Minibinder variants against an EAL domain-containing protein

The target is an EAL domain-containing protein from the Rhizobium/Agrobacterium group.

Target sequence: MRKFIVEVTSRATVILDETKFNDELMKGFNACVQDFGTGVEALNLHARHIAERAVAGEYFDKGDFAEGYGIVRDAGIEVAVHNDVDVEILAQGVPA

Starting binder sequence: GKVYGTEGINLILLKIVLEAKSVEEAVEDFEKFLEQNKDKLSEKNIKRIIRFFLKIVYKFRLN

Here is the predicted structure of the unmutated complex.
């Protein structure tokens, strides 16, 4: 039996329409899911959260319901997971 | 009774849970919300909305 450690890096593009992805929407997310605050600094936390969920396989098509955000298009969210991934072996196969 | 649209569903679910006098009332109001809006929501979304509603109930009512 041999153990390998492999790093797989994914990328996602997240676009937030601030006319829809506003402080009121963020206050709702903060109450229901996790407190990220509001304003411009909170947008970075939301972009990270959305990218993480999308890469993990959660559905963010424009008609989908997303927990904490509601219907994706109504929240002003657009996300695309990039097709290419970077793969690196961090530890070669060693006896377990 | 209360009438809800589908705009800001996340906020509507939160309002239903926080304003209810009991878990039973929250469930009744949520069922009314679904009945009033089922024509606008796919079956996939309804299942996801139900799942999220239950998470909010646990957070605020059942700990």
């Amino acid at each position: 039996m041999r153990k390998f450690i492999v790093e797989v890096t994914s990328r996602a593009t997240v676009i937030l329409d601030e006319t829809k992805f506003n402080d009121e929407l963020m206050k709702g997310f903060n109450a229901c899911v996790q407190d990220f605050g509001t304003g411009v600094e909170a947008l970075n936390l939301h972009a990270r959260h959305i990218a993480e969920r999308a890469v993990a396989g959660e559905y963010f098509d424009k008609g989908d319901f997303a927990e904490g955000y509601g219907i994706v298009r109504d929240a002003g969210i657009e996300v695309a997971v990039h097709n290419d991934v970077d793969v690196e072996i961090l530890a070669q196969g060693v006896p377990a | 009774g209360k009438v809800y649209g589908t705009e800001g569903i996340n906020l509507i679910l939160l309002k239903i849970v926080l304003e209810a006098k009991s878990v039973e009332e929250a469930v009744e109001d949520f069922e009314k919300f679904l009945e009033q809006n089922k024509d606008k929501l796919s079956e996939k979304n309804i299942k996801r909305i139900i799942r999220f509603f239950l998470k909010i109930v646990y957070k605020f009512r059942l700990n």

All structures here are computer models, and every effect on binding is predicted from them rather than measured.

Trial 1. N10R changes a residue in binder helix 1 that rests against target G68 and hydrogen-bonds to its backbone. Introduced into the starting binder, which serves as the template, N10R is a predicted setback for binding. The arginine keeps the bond to G68, adds one to the backbone of target L25, and lies against target L25, G28 and Y69. Elsewhere, binder K44 and R48 gain contacts while K59 loses its bond to target A31. The added contacts bring no net benefit, perhaps because a long, flexible side chain is costly to immobilize.

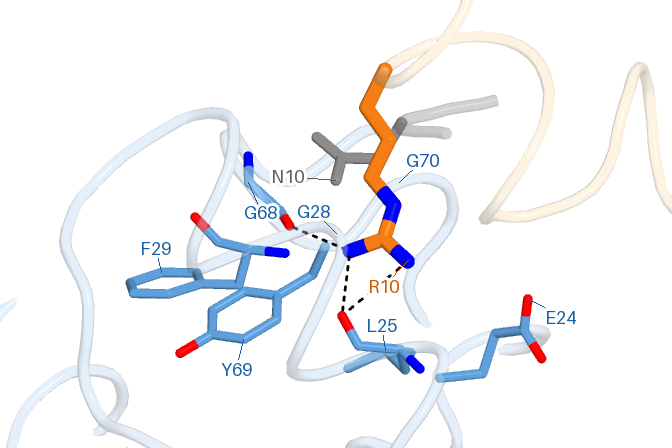
N10R is shown with the old side chain in gray, the new one in orange, and target residues including L25, G28, G68 and Y69 in blue. Here and below, any dashes link polar atoms that lie close in one sampled model; the text counts only contacts that most of the models share.

Trial 2. I56A shortens a side chain in binder helix 3 that sits against target C32. The mutation seems to diminish predicted affinity sharply. The variant cannot be placed reliably on the target, so its contacts are unknown. Alanine probably lacks the nonpolar bulk to cover C32.

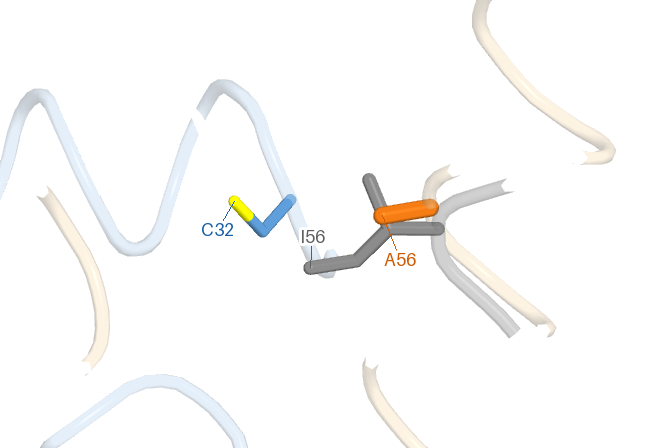
I56A is shown beside target C32.

Trial 3. F52K and K59L both alter binder helix 3. F52 nestles among target C32, V33, F65, E67 and G68, while K59 hydrogen-bonds to the backbone of target A31. With both mutations in place, the binder is expected to bind far more loosely, and no dependable binding geometry emerges. Putting a charge where an aromatic ring meets nonpolar groups is a likely cause, although K59L may share the blame.

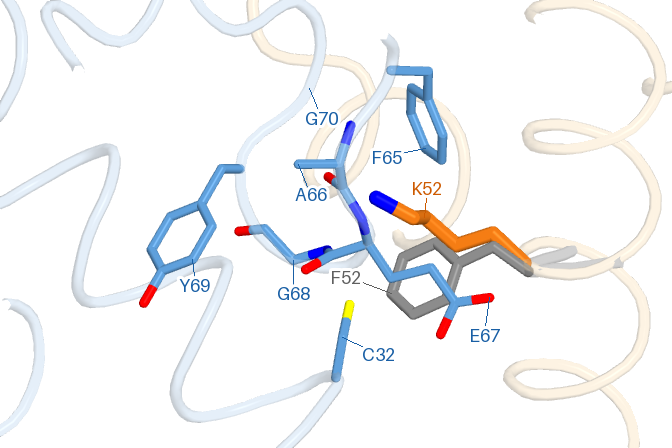
F52K, laid onto the template's pose, is shown near target C32, F65, E67 and G68.

Trial 4. F52K is paired with I56R, placing positive charges at neighboring helix 3 positions that both touch target C32. The binder bearing them is predicted to engage the target much less tightly than the template does. Its placement is again uncertain. The mutations cannot be separated, but the result fits a need for nonpolar side chains over this patch.

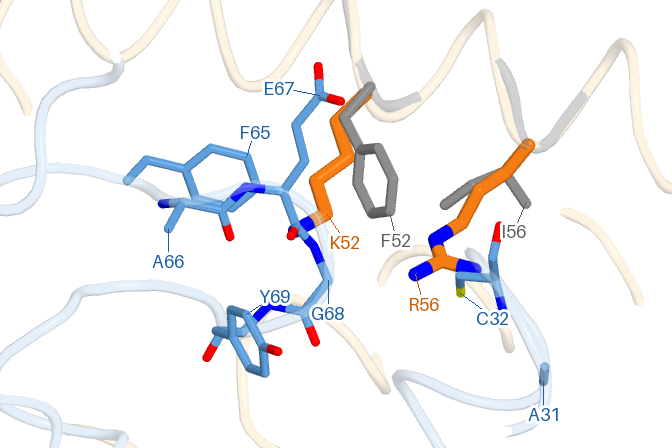
F52K and I56R, overlaid on the template's pose, are shown near target A31, C32, F65 and E67.

Trial 5. N45L replaces a helix 3 asparagine that hydrogen-bonds to the backbone of target G63 and F65 and leans on target D64 and F65. In this binder, the mutation is a large setback for computed binding. Leucine still touches D64 and F65, but its side chain cannot form hydrogen bonds. It probably covers polar backbone groups in the target loop without offering them a partner.

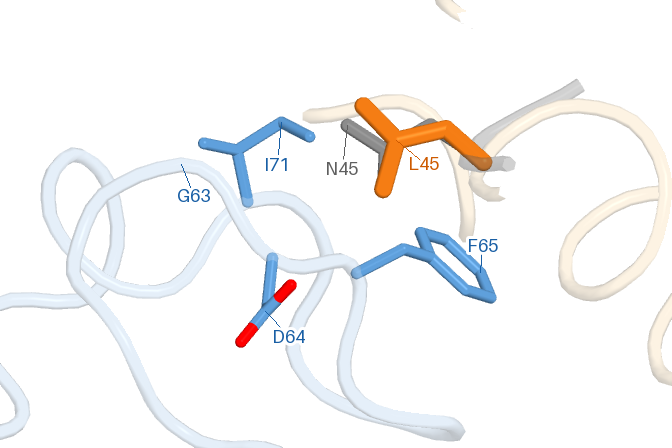
N45L is shown with target G63, D64, F65 and I71.

Trial 6. N10G removes the helix 1 side chain bonded to target G68, and R48K replaces a helix 3 arginine that lies against target Y59 and forms a salt bridge with target D64. Together they appear to lower predicted affinity. Glycine only grazes target C32, while lysine keeps the salt bridge but meets target F65 instead of Y59. Helix 1 contacts shift, and binder K59 loses its backbone bond. The lost hydrogen bonds or the missing Y59 contact could be responsible.

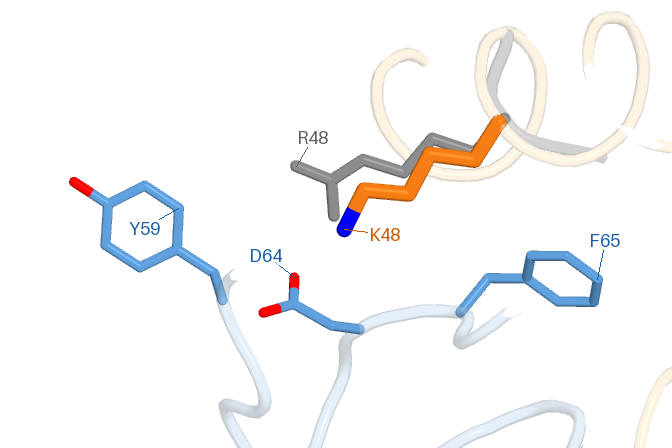
R48K is shown with target Y59, D64 and F65.

Trial 7. K32D reverses a charge in binder helix 2, at a position with no lasting contact with the target. Once this variant is adopted, the binder is predicted to bind more tightly, and it becomes the template. The aspartate makes no stable contact either, so contacts do not explain the gain. A longer-range electrostatic effect is one possibility.

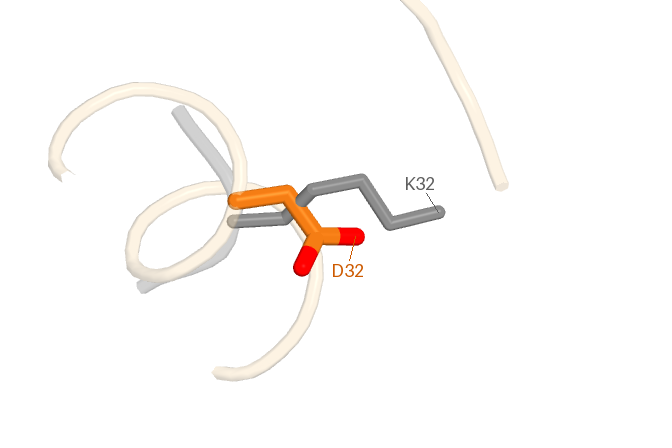
K32D is shown with no target residue close enough to draw.

Trial 8. N10P and R48M change helices 1 and 3. In the template, N10 touches target G68 and Y69 and bonds to the G68 backbone, while R48 meets target Y59 and D64. The binder bearing both engages the target more tightly in the model, and both are carried forward. Proline fits against target G68, Y69 and G70, and methionine settles on target F65, giving up the salt bridge. Binder L11 gains target G28 as L14 leaves target A31. A rigid ring near the start of helix 1 may suit this glycine-rich loop, though neither mutation is tested alone.

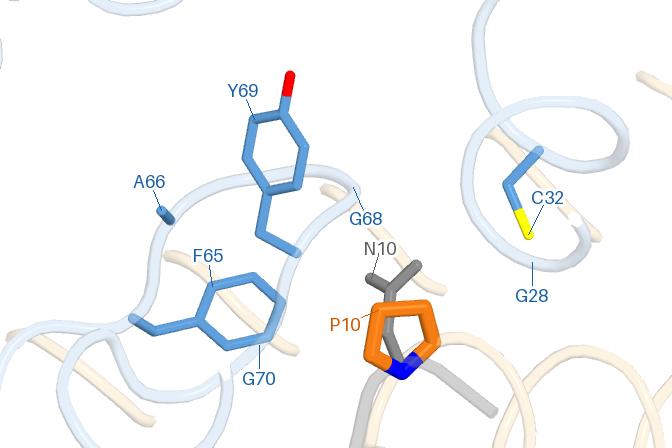
N10P is shown with target residues including G68, Y69 and G70.

Trial 9. G8N adds a side chain at a binder loop position with no persistent target contact, and M48R returns arginine in place of the methionine on target F65. Introduced together, they are a predicted improvement for binding, and this variant becomes the template. N8 brushes target E24 and L25. R48 recovers its contact with target Y59 and its salt bridge with target D64, which binder K44 now relinquishes. The restored arginine contacts are a plausible reason, but G8N may also contribute.

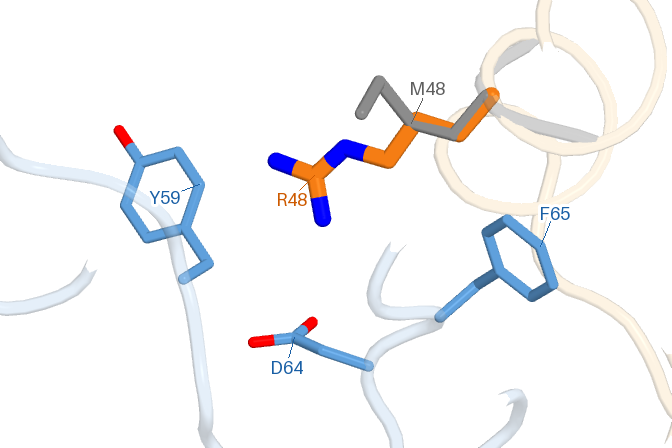
M48R is shown with target Y59, D64 and F65.

Trial 10. L14V trims a helix 1 side chain that touches target A31 and C32. It seems to leave predicted affinity intact, and the template keeps L14. Valine reaches the same residues. Binder N8 and K59 gain hydrogen bonds to the target backbone, while I9 loses touch with target I71. The full length of leucine appears unnecessary here.

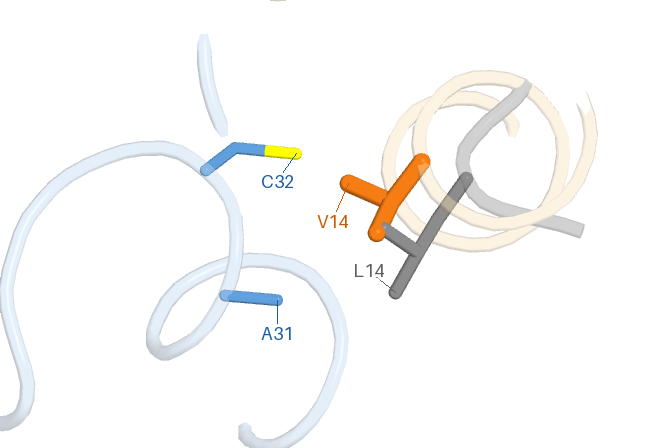
L14V is shown beside target A31 and C32.

Trial 11. V27F enlarges a helix 2 residue that has no regular contact with the target. With this mutation, the binder is expected to bind about as before, so the template is unchanged. Phenylalanine also stays out of the interface, which probably explains the neutral result.

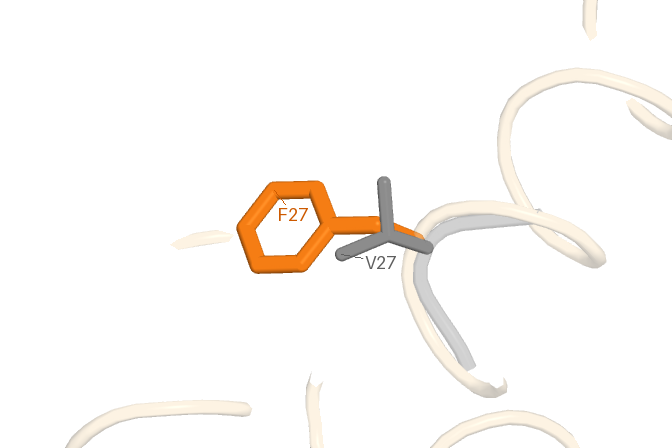
V27F is shown with no target residue within drawing range.

Trial 12. I49M and F52V alter helix 3, where I49 touches target F65 and F52 spans target C32, V33, F65, E67 and G68. The binder carrying them is computed to engage the target far less tightly than the template does. Methionine still meets F65, but valine reaches only F65 and E67. Binder I56 also loses target C32, and I9 loses target I71. The ring probably matters because it bridges the target's helix and loop, although a cost from I49M cannot be excluded.

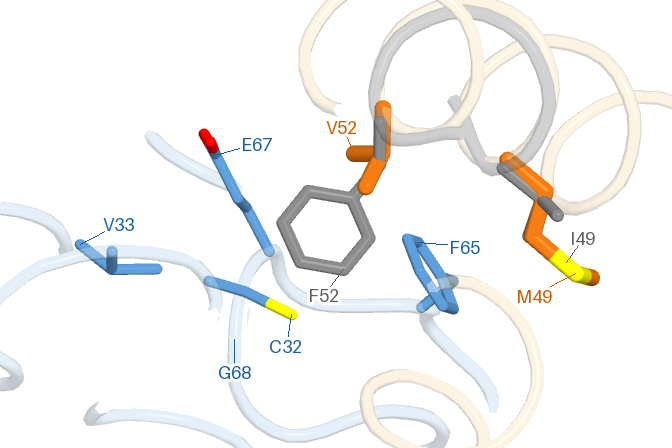
F52V and I49M are shown with target C32, V33, F65, E67 and G68.

Trial 13. I9V shortens a helix 1 residue lying against target F65 and I71, and K59V replaces the helix 3 lysine bonded to the backbone of target A31. The pair is a major setback for predicted binding. V9 retains only F65 and V59 has no stable target contact, although binder K44 regains its salt bridge with target D64. Reduced nonpolar packing and the lost hydrogen bond may both count.

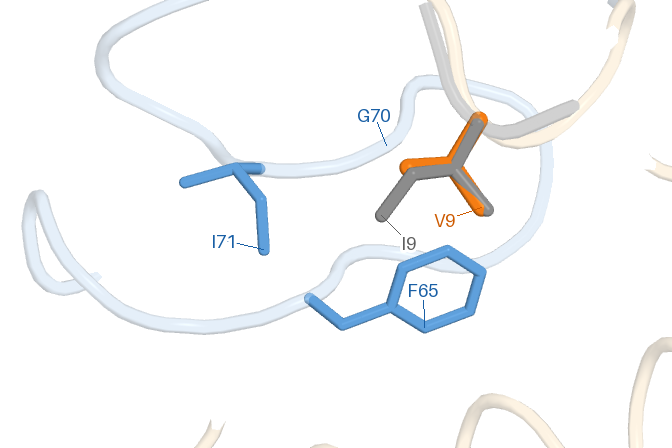
I9V is shown with target F65, G70 and I71.

Trial 14. T6I changes a binder loop residue that skims target D74, and I9V again shortens the side chain on target F65 and I71. These mutations seem to diminish modelled affinity. I6 still only skims D74, V9 again misses I71, and binder R48 leaves target Y59. The shared I9V is a reasonable suspect. The steeper fall in trial 13 suggests an added cost from K59V, but neither trial isolates a mutation.

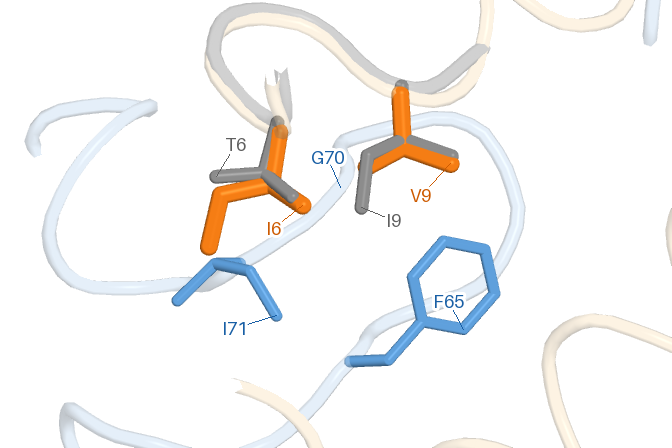
I9V and T6I are shown with target F65, G70 and I71.

Trial 15. L41Q replaces a binder loop leucine in glancing contact with target I71, and I49L reshapes the helix 3 side chain on target F65. With both in place, the binder is predicted to bind more loosely. Each new residue keeps its predecessor's contact, while binder I9 loses I71 and N8 gains a bond to the backbone of target E24. Those shifts also occur in the neutral trial 10, so the contacts offer no clear explanation.

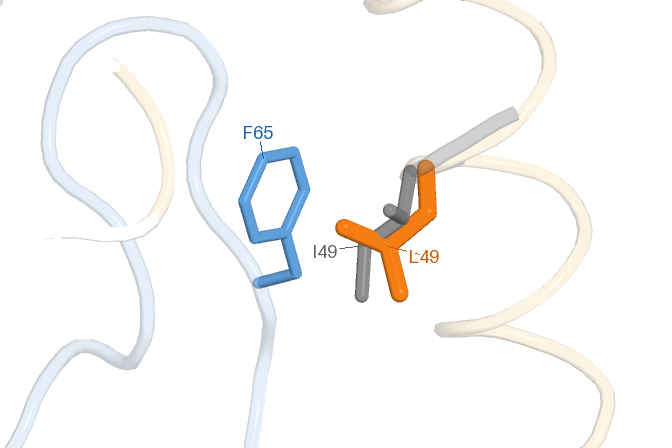
I49L is shown beside target F65.

Trial 16. L14D puts a negative charge at the helix 1 position touching target A31 and C32. The binder bearing it is expected to engage the target about as tightly as the template, which is retained. Aspartate keeps only A31. Binder N8 and P10 gain contacts with target E24 and G28, while I9 and L11 lose theirs with target I71 and E24. Taken with L14V, this suggests that position 14 lies at a tolerant edge of the interface.

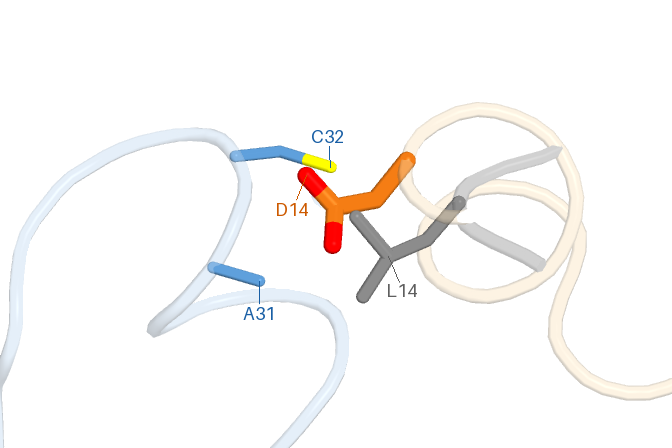
L14D is shown beside target A31 and C32.

The best design overall is the template from trial 9, which differs from the start by G8N, N10P and K32D. Its predicted binding is far better than that of the starting binder, and its interface is modelled with confidence.

Final binder sequence: GKVYGTENIPLILLKIVLEAKSVEEAVEDFEDFLEQNKDKLSEKNIKRIIRFFLKIVYKFRLN

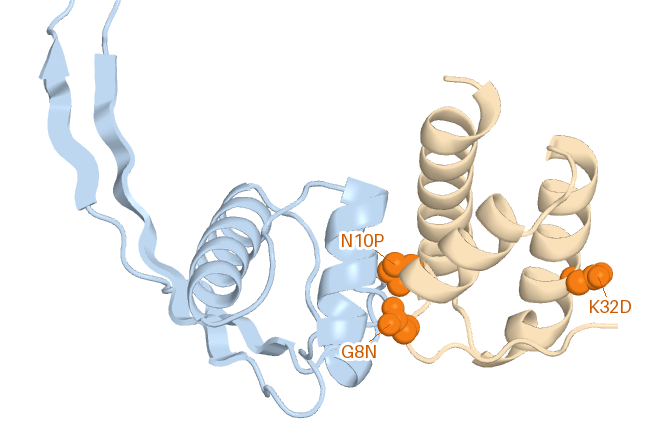
The final complex is shown with the target in pale blue, the binder in pale orange, and side chains that differ from the start as orange spheres.

Against this target, the predictions favor a nonpolar center over target C32, V33 and F65, supplied by an aromatic ring at binder position 52 and isoleucines at 9, 49 and 56. Around it, they favor specific polar partners. Binder N45 hydrogen-bonds to the backbone of target G63 and F65, R48 meets target Y59 and D64, and K59 reaches the backbone of target A31. The evidence is most direct for I56 and N45, since the others are changed only in pairs. Binder R51 and K55 form salt bridges with target E67, and L11 touches target E24, but these positions are untested.

The preferred design also sets a compact proline at binder position 10 against target G68 to G70, with asparagine at 8 and, away from the interface, aspartate at 32. Binder positions 14 and 27 tolerate the substitutions tried. The predictions argue against charged or smaller side chains at 52 and 56, a nonpolar replacement at 45, and arginine at 10, even though that arginine reaches more of the target.